# Mutating a nanobody against a Neisseriales CopG family regulator

The target, a CopG family transcriptional regulator from Neisseriales (possibly one domain of it): MKPAFQHLATATLFALSTAAWAGPQATLYKSPGCGCCGEHARYLEQQGWQIRQIESNDMSAIKTRYGTAAAPSCHTLVVGKYAIEGHVPVAAIDKLLKQQPKNVKAISAPGMPANSPGMGPYTPGTIDVVAVDAAGKVKPWGKF

The starting binder, a 112-residue nanobody: EVQLVESGGGLVQAGGSLRLSCVASGIGSLSSYMAWYRQPPGNERDWVATIWGSDTYYADSVKGRFTVSRDNAKNTLYLQMNSLEPEDTATYYCWDLLKMIWGQGTLVTVSS

Co-folded model of the target and the binder:
Amino acid sequence: MKPAFQHLATATLFALSTAAWAGPQATLYKSPGCGCCGEHARYLEQQGWQIRQIESNDMSAIKTRYGTAAAPSCHTLVVGKYAIEGHVPVAAIDKLLKQQPKNVKAISAPGMPANSPGMGPYTPGTIDVVAVDAAGKVKPWGKF
Amino acid sequence: EVQLVESGGGLVQAGGSLRLSCVASGIGSLSSYMAWYRQPPGNERDWVATIWGSDTYYADSVKGRFTVSRDNAKNTLYLQMNSLEPEDTATYYCWDLLKMIWGQGTLVTVSS
Repeated sequence: MKPAFQHLATATLFALSTAAWAGPQATLYKSPGCGCCGEHARYLEQQGWQIRQIESNDMSAIKTRYGTAAAPSCHTLVVGKYAIEGHVPVAAIDKLLKQQPKNVKAISAPGMPANSPGMGPYTPGTIDVVAVDAAGKVKPWGKF
Repeated sequence: EVQLVESGGGLVQAGGSLRLSCVASGIGSLSSYMAWYRQPPGNERDWVATIWGSDTYYADSVKGRFTVSRDNAKNTLYLQMNSLEPEDTATYYCWDLLKMIWGQGTLVTVSS
């Protein structure tokens, strides 16, 4: 005669996954076929950003809408209420998002410096970044 | 060393036109990334127009009236200003955005 032992019911604990804080979410507007724009997006994704890329045949309208037209570059990245114009180092963007200045609409890396992120080998501390206000006034933001 | 020198300012009646020039002199040339700003009397400098390569951008207050252009052979930036209004009265500056240098300015006065 077999002894009957109680079967222990295995309670399946659903581990509550804490939602890992995803990095900043942003939309990158670019002309069709802009390879360096995509490389800047990859640079930010390596820093934990979530980038949606949108192609536009009218980047002038995009830059006007988001307040970057005074200091334009190849692409416009929109994060929250701010725009990031061109190959801006993540440190410059982090400063912007931490400080949340009321009198800034965008930051821009003027031109396309060959050593900027997404253009070529990046050297921190070497990229001039400017801030642009709602009236298009340009002021230094720093060197990153 | 590059110096920027504006010219072509003056007194003009409302509805008139002026063409401003900005010449790079000394060693070097205009960068591919140039802008015009203006400073109305008693105010800070306001953005007017930017040219980057062949792309042009304008402040809303001047769209359709002002045209920025460049002549690389003459190392010269231009601002064609049409349908001038008294509110366009200002000192106009060129700005090399890559070199972060300003010109000396040229005064434009638009009378009614």

Numbering runs sequentially along each chain, with no antibody scheme applied. Every structure and binding effect here was computed, and none was measured.

The site centred on two target loops, Ala69 to Cys74 and Pro110 to Met112, which offered mostly small or nonpolar side chains and exposed backbone. Helical Ser60 and Lys63 lay on one flank, and Val130, Gly136 and Lys137 on another. The nanobody covered this surface with all three CDRs and part of its framework. Each variant was made from the best design so far, called the template, and compared with it.

## L98D

L98D sharply reduced predicted binding. Leu98, in the binder's CDR3, had rested against the target's Pro110, whereas the aspartate variant could not be placed reliably on the target. A carboxylate probably loses water beside a proline ring and gains little in return.

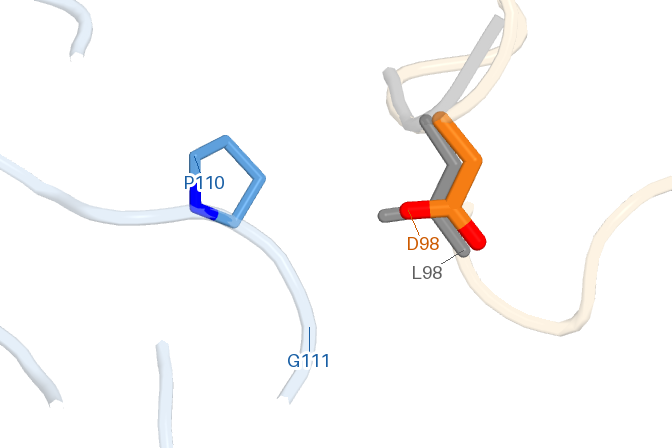
L98D laid onto the template's pose near target Pro110 and Gly111, with the old side chain gray, the new one orange and target residues blue. In every panel, a dashed line is a polar contact in that particular model; a bond that most other predictions lack is treated as absent in the text.

## D55S/L97I/L98I

With D55S/L97I/L98I, predicted binding was reduced. Binder position 55, in CDR2, made no lasting contact as either residue. In CDR3, Ile97 kept the target's Pro110 but lost Ala71, and Ile98 only grazed Pro110. Isoleucine branches nearer the backbone than leucine and may have fitted less well, though no mutation was tested separately.

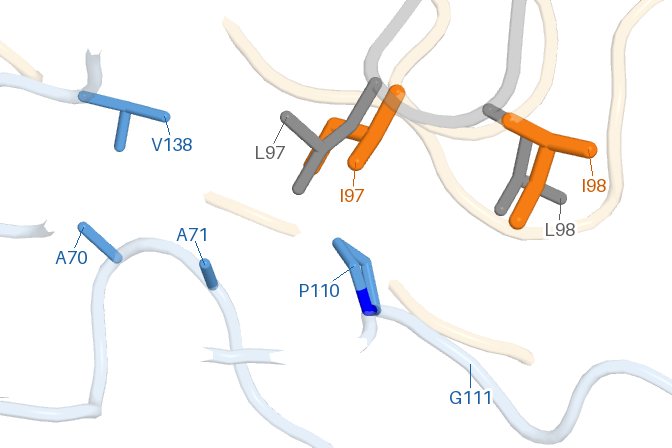
L97I and L98I beside target Ala70, Ala71, Pro110, Gly111 and Val138.

## L98E

Predicted binding fell steeply with L98E. The leucine's contact with target Pro110 gave way to an uncertain binding mode. Glutamate's extra reach did not rescue what aspartate had lost, suggesting that the negative charge was the trouble.

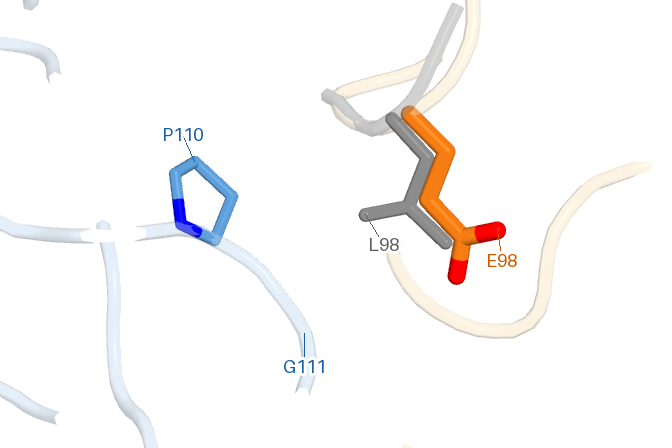
L98E overlaid on the template's pose, with target Pro110 and Gly111.

## M100R

M100R reduced predicted binding. The binder's CDR3 Met100 had lain against target Val130, while arginine formed a salt bridge with Asp128 instead. Binder Thr50 also stopped packing against Ala70, and Leu98 against Pro110. An ion pair that competes with water apparently did not repay the lost nonpolar contact.

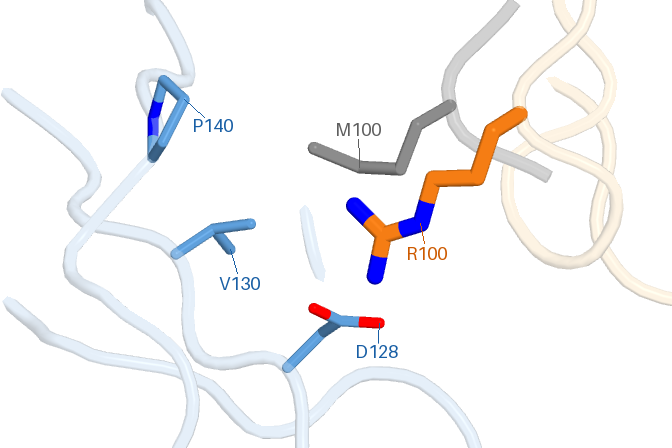
M100R near target Asp128, Val130 and Pro140.

## Y57H

A large reduction in predicted binding followed Y57H. Tyr57, in CDR2, had spanned the target's helical Ser60 and Lys63 and loop residues Ala69 and Pro72. Histidine gave no dependable complex, perhaps because its smaller, more polar ring could not cover both surfaces.

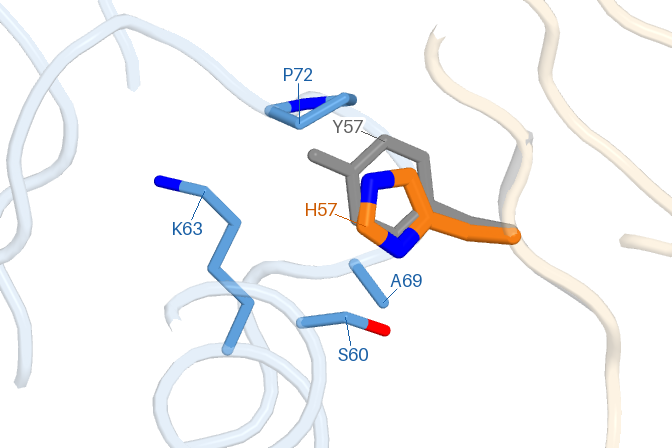
Y57H laid onto the template's pose among target Ser60, Lys63, Ala69 and Pro72.

## Y57T

Y57T also left predicted binding much reduced, with no trustworthy placement. Threonine retains a hydroxyl but is far shorter than tyrosine. Together with the histidine result, this suggested that reaching from the target's helix to its loop took a large ring.

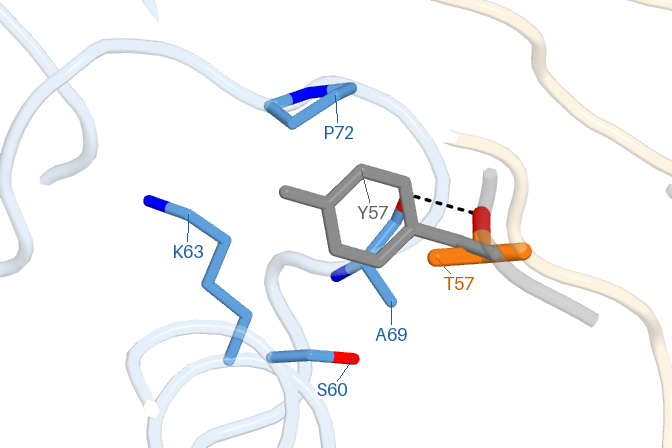
Y57T with target Ser60, Lys63, Ala69 and Pro72.

## T50V/Y57F/L98Q

For T50V/Y57F/L98Q, predicted binding was greatly reduced and the binding mode unresolved. The binder's CDR2 Thr50 had hydrogen-bonded to the backbone of target Ala70 and nestled against Ala70 and Pro72. This variant removed the hydroxyls at positions 50 and 57 and put a polar amide where Leu98 had met Pro110. Any of these could have contributed.

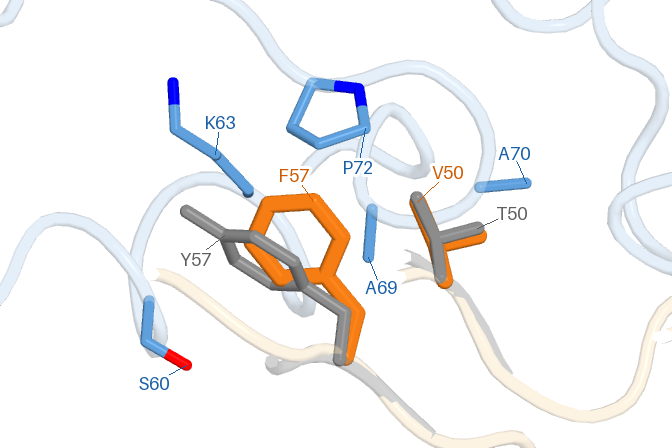
Y57F and T50V overlaid on the template's pose, with target Ser60, Lys63, Ala69, Ala70 and Pro72.

## T50V

On its own, T50V strongly reduced predicted binding and left no reliable pose. Valine has nearly threonine's shape but cannot hydrogen-bond through its side chain, so the bond to the target's Ala70 backbone was probably important. This mutation could have accounted for the preceding result, leaving Y57F and L98Q unjudged.

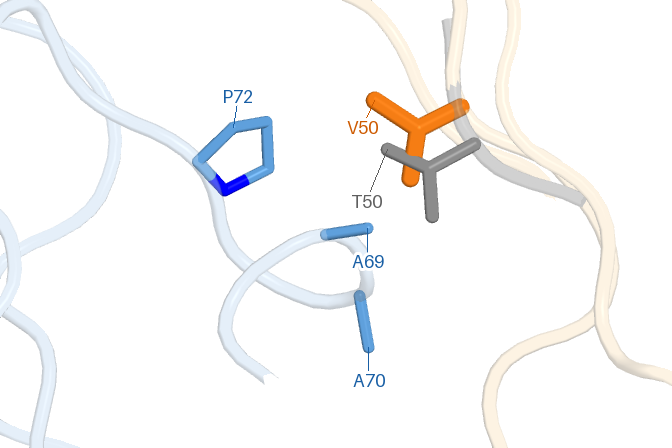
T50V beside target Ala69, Ala70 and Pro72.

## Y33F/T50R/L98Y

Y33F/T50R/L98Y brought a severe reduction in predicted binding, and the complex was uncertain. Tyr33, in CDR1, had hydrogen-bonded to the backbone of target Ala71 and Pro72 and touched those residues, Pro110 and Gly111. Phenylalanine lacks its hydroxyl, and positions 50 and 98 both grew bulkier. Arginine crowding the snug Thr50 site was a plausible but unisolated cause.

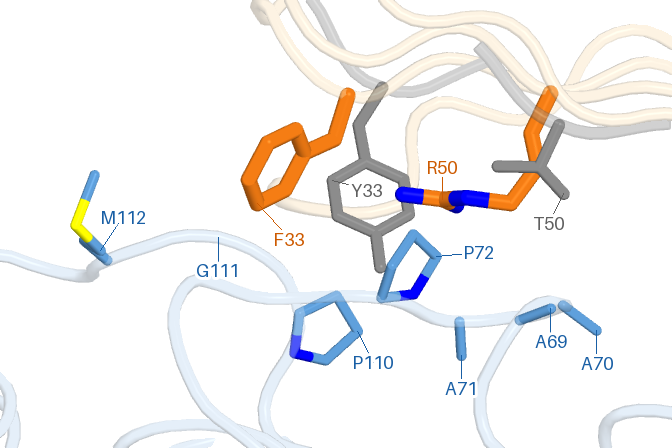
Y33F and T50R with target Ala69 to Pro72 and Pro110 to Met112.

## W52F/S54T/M100E

Predicted binding was heavily reduced by W52F/S54T/M100E. The binder's CDR2 Trp52 had covered target Pro72, Ser73, Cys74, Gly111 and Met112, Ser54 had made no stable contact, and Met100 had met Val130. Glutamate at 100 might have been repelled by the target's Asp128, but without a credible pose the cause stayed open.

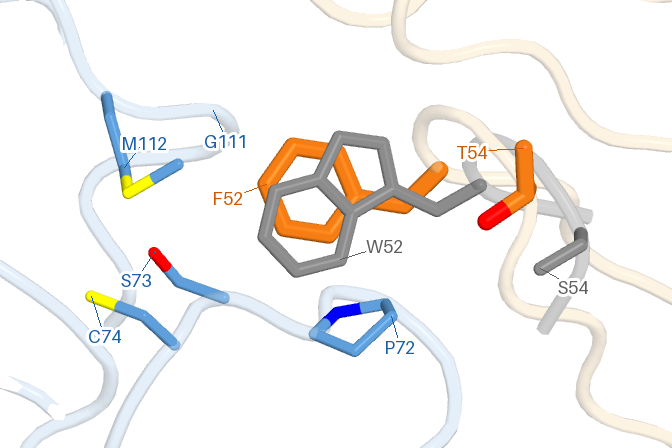
W52F and S54T with target Pro72, Ser73, Cys74, Gly111 and Met112.

## S32D/W52F/S54T

S32D/W52F/S54T likewise reduced predicted binding by a wide margin, without a convincing placement. Neither binder serine, Ser32 in CDR1 or Ser54 in CDR2, had touched the target consistently. The shared W52F/S54T pair might explain both results, but each variant also added an acid, so the smaller ring could not be singled out.

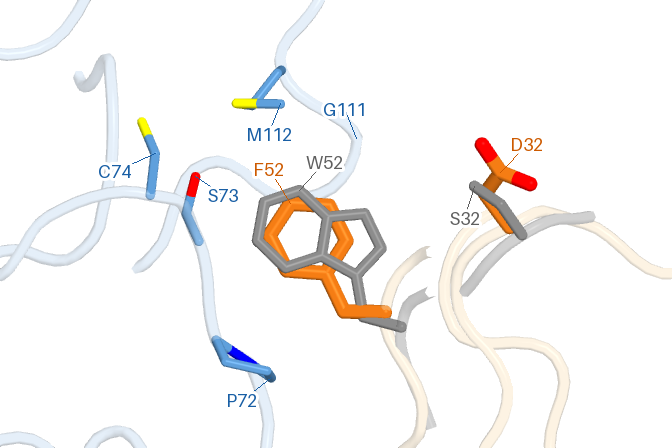
W52F and S32D with target Pro72, Ser73, Cys74, Gly111 and Met112.

## L97F

With L97F, predicted binding was greatly reduced. The binder's Phe97 kept leucine's contacts with target Ala71 and Pro110 and also reached Val138, while neighbouring Leu98 came off Pro110. The ring may have strained CDR3, but the contacts alone did not explain so large a drop.

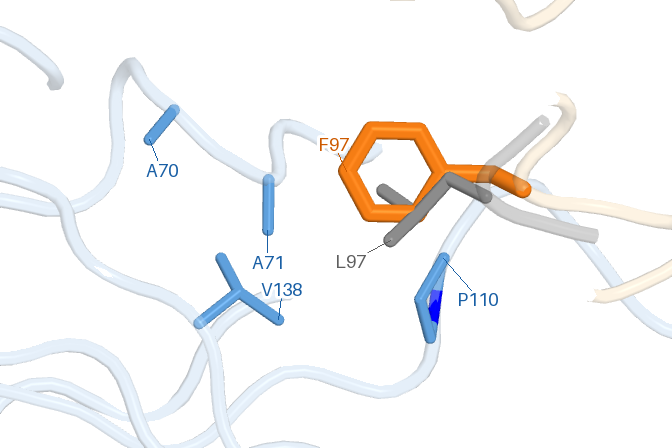
L97F among target Ala70, Ala71, Pro110 and Val138.

## T50D

T50D cut predicted binding drastically, and no pose was well supported. Threonine can donate a hydrogen bond to a backbone carbonyl, which charged aspartate cannot. Burying that charge against the target's Ala70 and Pro72 was probably costly as well.

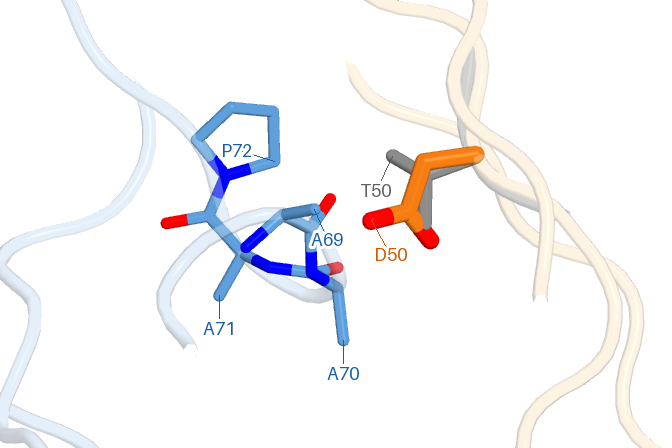
T50D laid onto the template's pose by target Ala69 to Pro72.

## W95Y

W95Y improved predicted binding and became the template. Trp95, at the base of CDR3, had made no consistent contact, and tyrosine just brushed the target's Val138. That touch seemed too light to be the whole explanation, and the smaller ring may also have helped neighbouring binder residues settle.

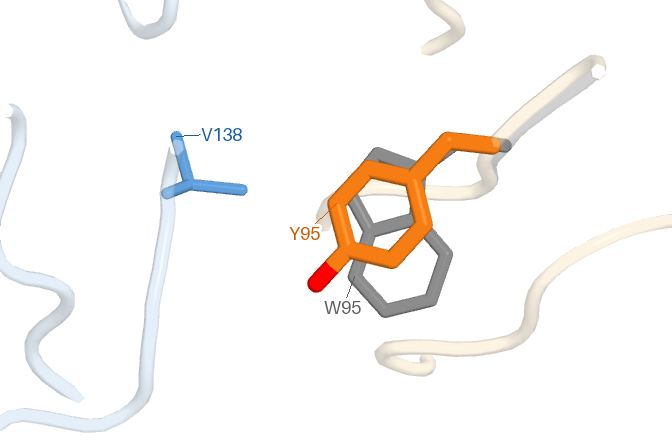
W95Y near target Val138.

## T50S/Y95L/L97M

Against the new template, T50S/Y95L/L97M reduced predicted binding substantially and left the pose in doubt. Serine kept a hydroxyl at binder position 50 but lacked threonine's methyl group. Leucine replaced the ring near target Val138, and flexible methionine replaced the leucine against Ala71. Looser packing was a possible reason, with no single mutation implicated.

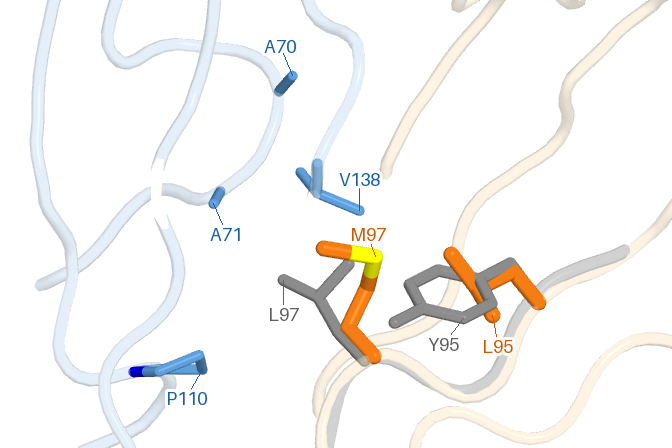
L97M and Y95L overlaid on the template's pose, with target Ala70, Ala71, Pro110 and Val138.

## L30G/Y33L/W52F

L30G/Y33L/W52F greatly improved predicted binding, and all three mutations were carried forward. Binder position 30, in CDR1, had no regular contact before or after. Leu33 stayed against target Pro72 and Pro110 but gave up tyrosine's hydrogen bond to the Pro72 backbone and its contact with Gly111. Phe52 retained Pro72, Ser73 and Gly111 while releasing Cys74 and Met112. Binder Leu98 also left Pro110.

The shrinking contacts did not account for the gain. Smaller nonpolar side chains may have seated more comfortably around the prolines, or glycine may have relaxed CDR1, but the credit belonged to the set. W52F, present in two earlier setbacks, was evidently acceptable in this company.

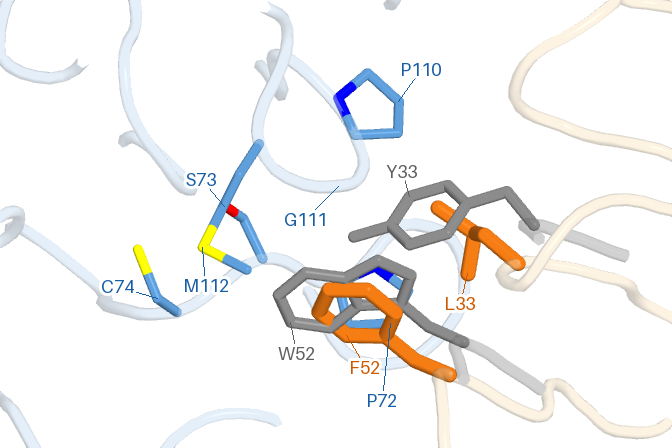
W52F and Y33L with target Pro72, Ser73, Cys74, Pro110, Gly111 and Met112.

## F52D/K99L/M100E

Predicted binding was sharply reduced with F52D/K99L/M100E, and the nanobody adopted a different pose. Phe52 had covered target Pro72, Ser73 and Gly111, whereas Asp52 hydrogen-bonded to the backbone of Gly35 and Cys36 and lay against Cys36. Binder position 100 moved from Asp128 to Ser60 and Lys63, with glutamate making a backbone hydrogen bond to the former and a salt bridge to the latter. Position 99, in CDR3, had no persistent contact either way. The acids probably suited the original site poorly, and their new partners did not compensate.

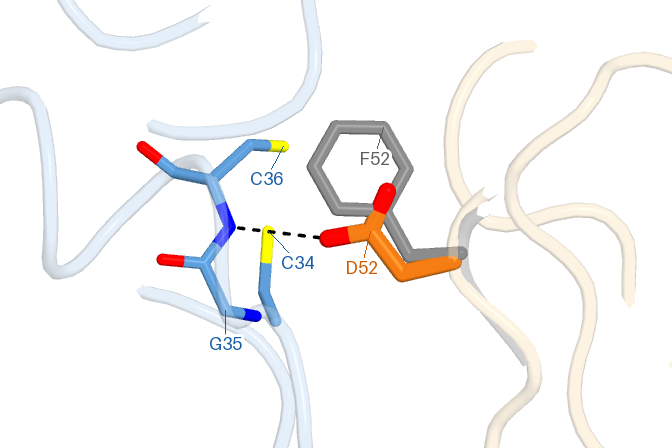
F52D near target Cys34, Gly35 and Cys36, with the template laid onto the new pose.

## S31T/M100L

S31T/M100L improved predicted binding and was kept. Binder position 31, in CDR1, made no sustained contact as serine or threonine. Met100 had touched only Asp128 in the template, while Leu100 lay against both Asp128 and Val130. Regaining a nonpolar partner was a plausible source of the gain, although S31T may have contributed.

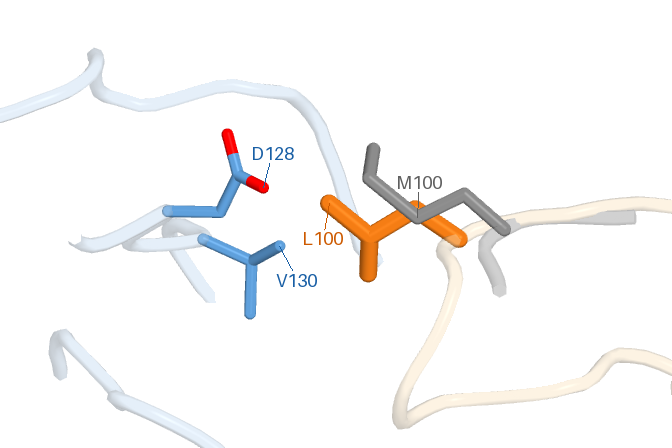
M100L beside target Asp128 and Val130.

## The resulting design

The best design carried L30G/S31T/Y33L/W52F/W95Y/M100L: EVQLVESGGGLVQAGGSLRLSCVASGIGSGTSLMAWYRQPPGNERDWVATIFGSDTYYADSVKGRFTVSRDNAKNTLYLQMNSLEPEDTATYYCYDLLKLIWGQGTLVTVSS

Its predicted binding was greatly improved over the start, and its interface was modelled with confidence.

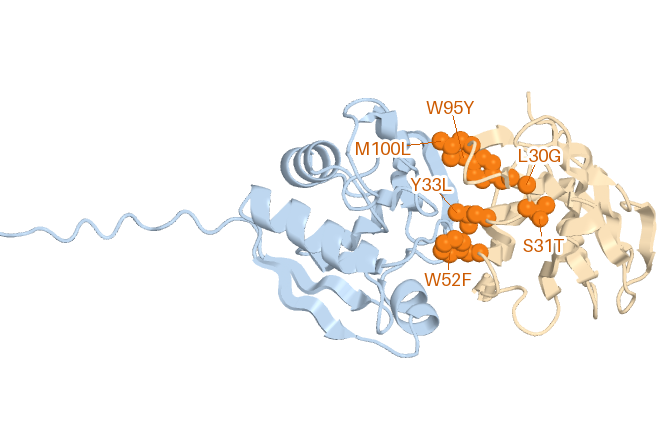
The whole final complex, with the target pale blue, the binder pale orange and side chains that differ from the start as orange spheres.

## What this target wants from a binder

The predictions favored well-fitted nonpolar side chains around the target's Pro72 and Pro110, anchored by hydrogen bonds to its backbone. Binder Thr50 supplied the bond to Ala70, and Tyr57 the large ring linking helix and loop. Every variant altering either fared much worse. Leu33 and Phe52, gained alongside Gly30, covered the central loops, and Leu97 fitted against Ala71 and Pro110. On the target's strands, the models preferred Tyr95 against Val138 and Leu100 against Asp128 and Val130.

The binder's framework also contributed, though it was never varied. In the final model, Trp47 lay on target Ala69, Ala70 and Gly136, while Tyr37 bonded to the Gly136 backbone and touched Val138. Glu44 rested against the target's Lys137, and Asp46 formed a salt bridge with it.

The predictions argued against acids at binder positions 50 and 98, even though Leu98 ended without a steady contact, and against a bulky ring at 97 or a small side chain at 57. No variant with a charge at 52 or 100 came out ahead. Extra contacts and new salt bridges were poor guides to predicted binding, which seemed to depend more on how comfortably each side chain fitted.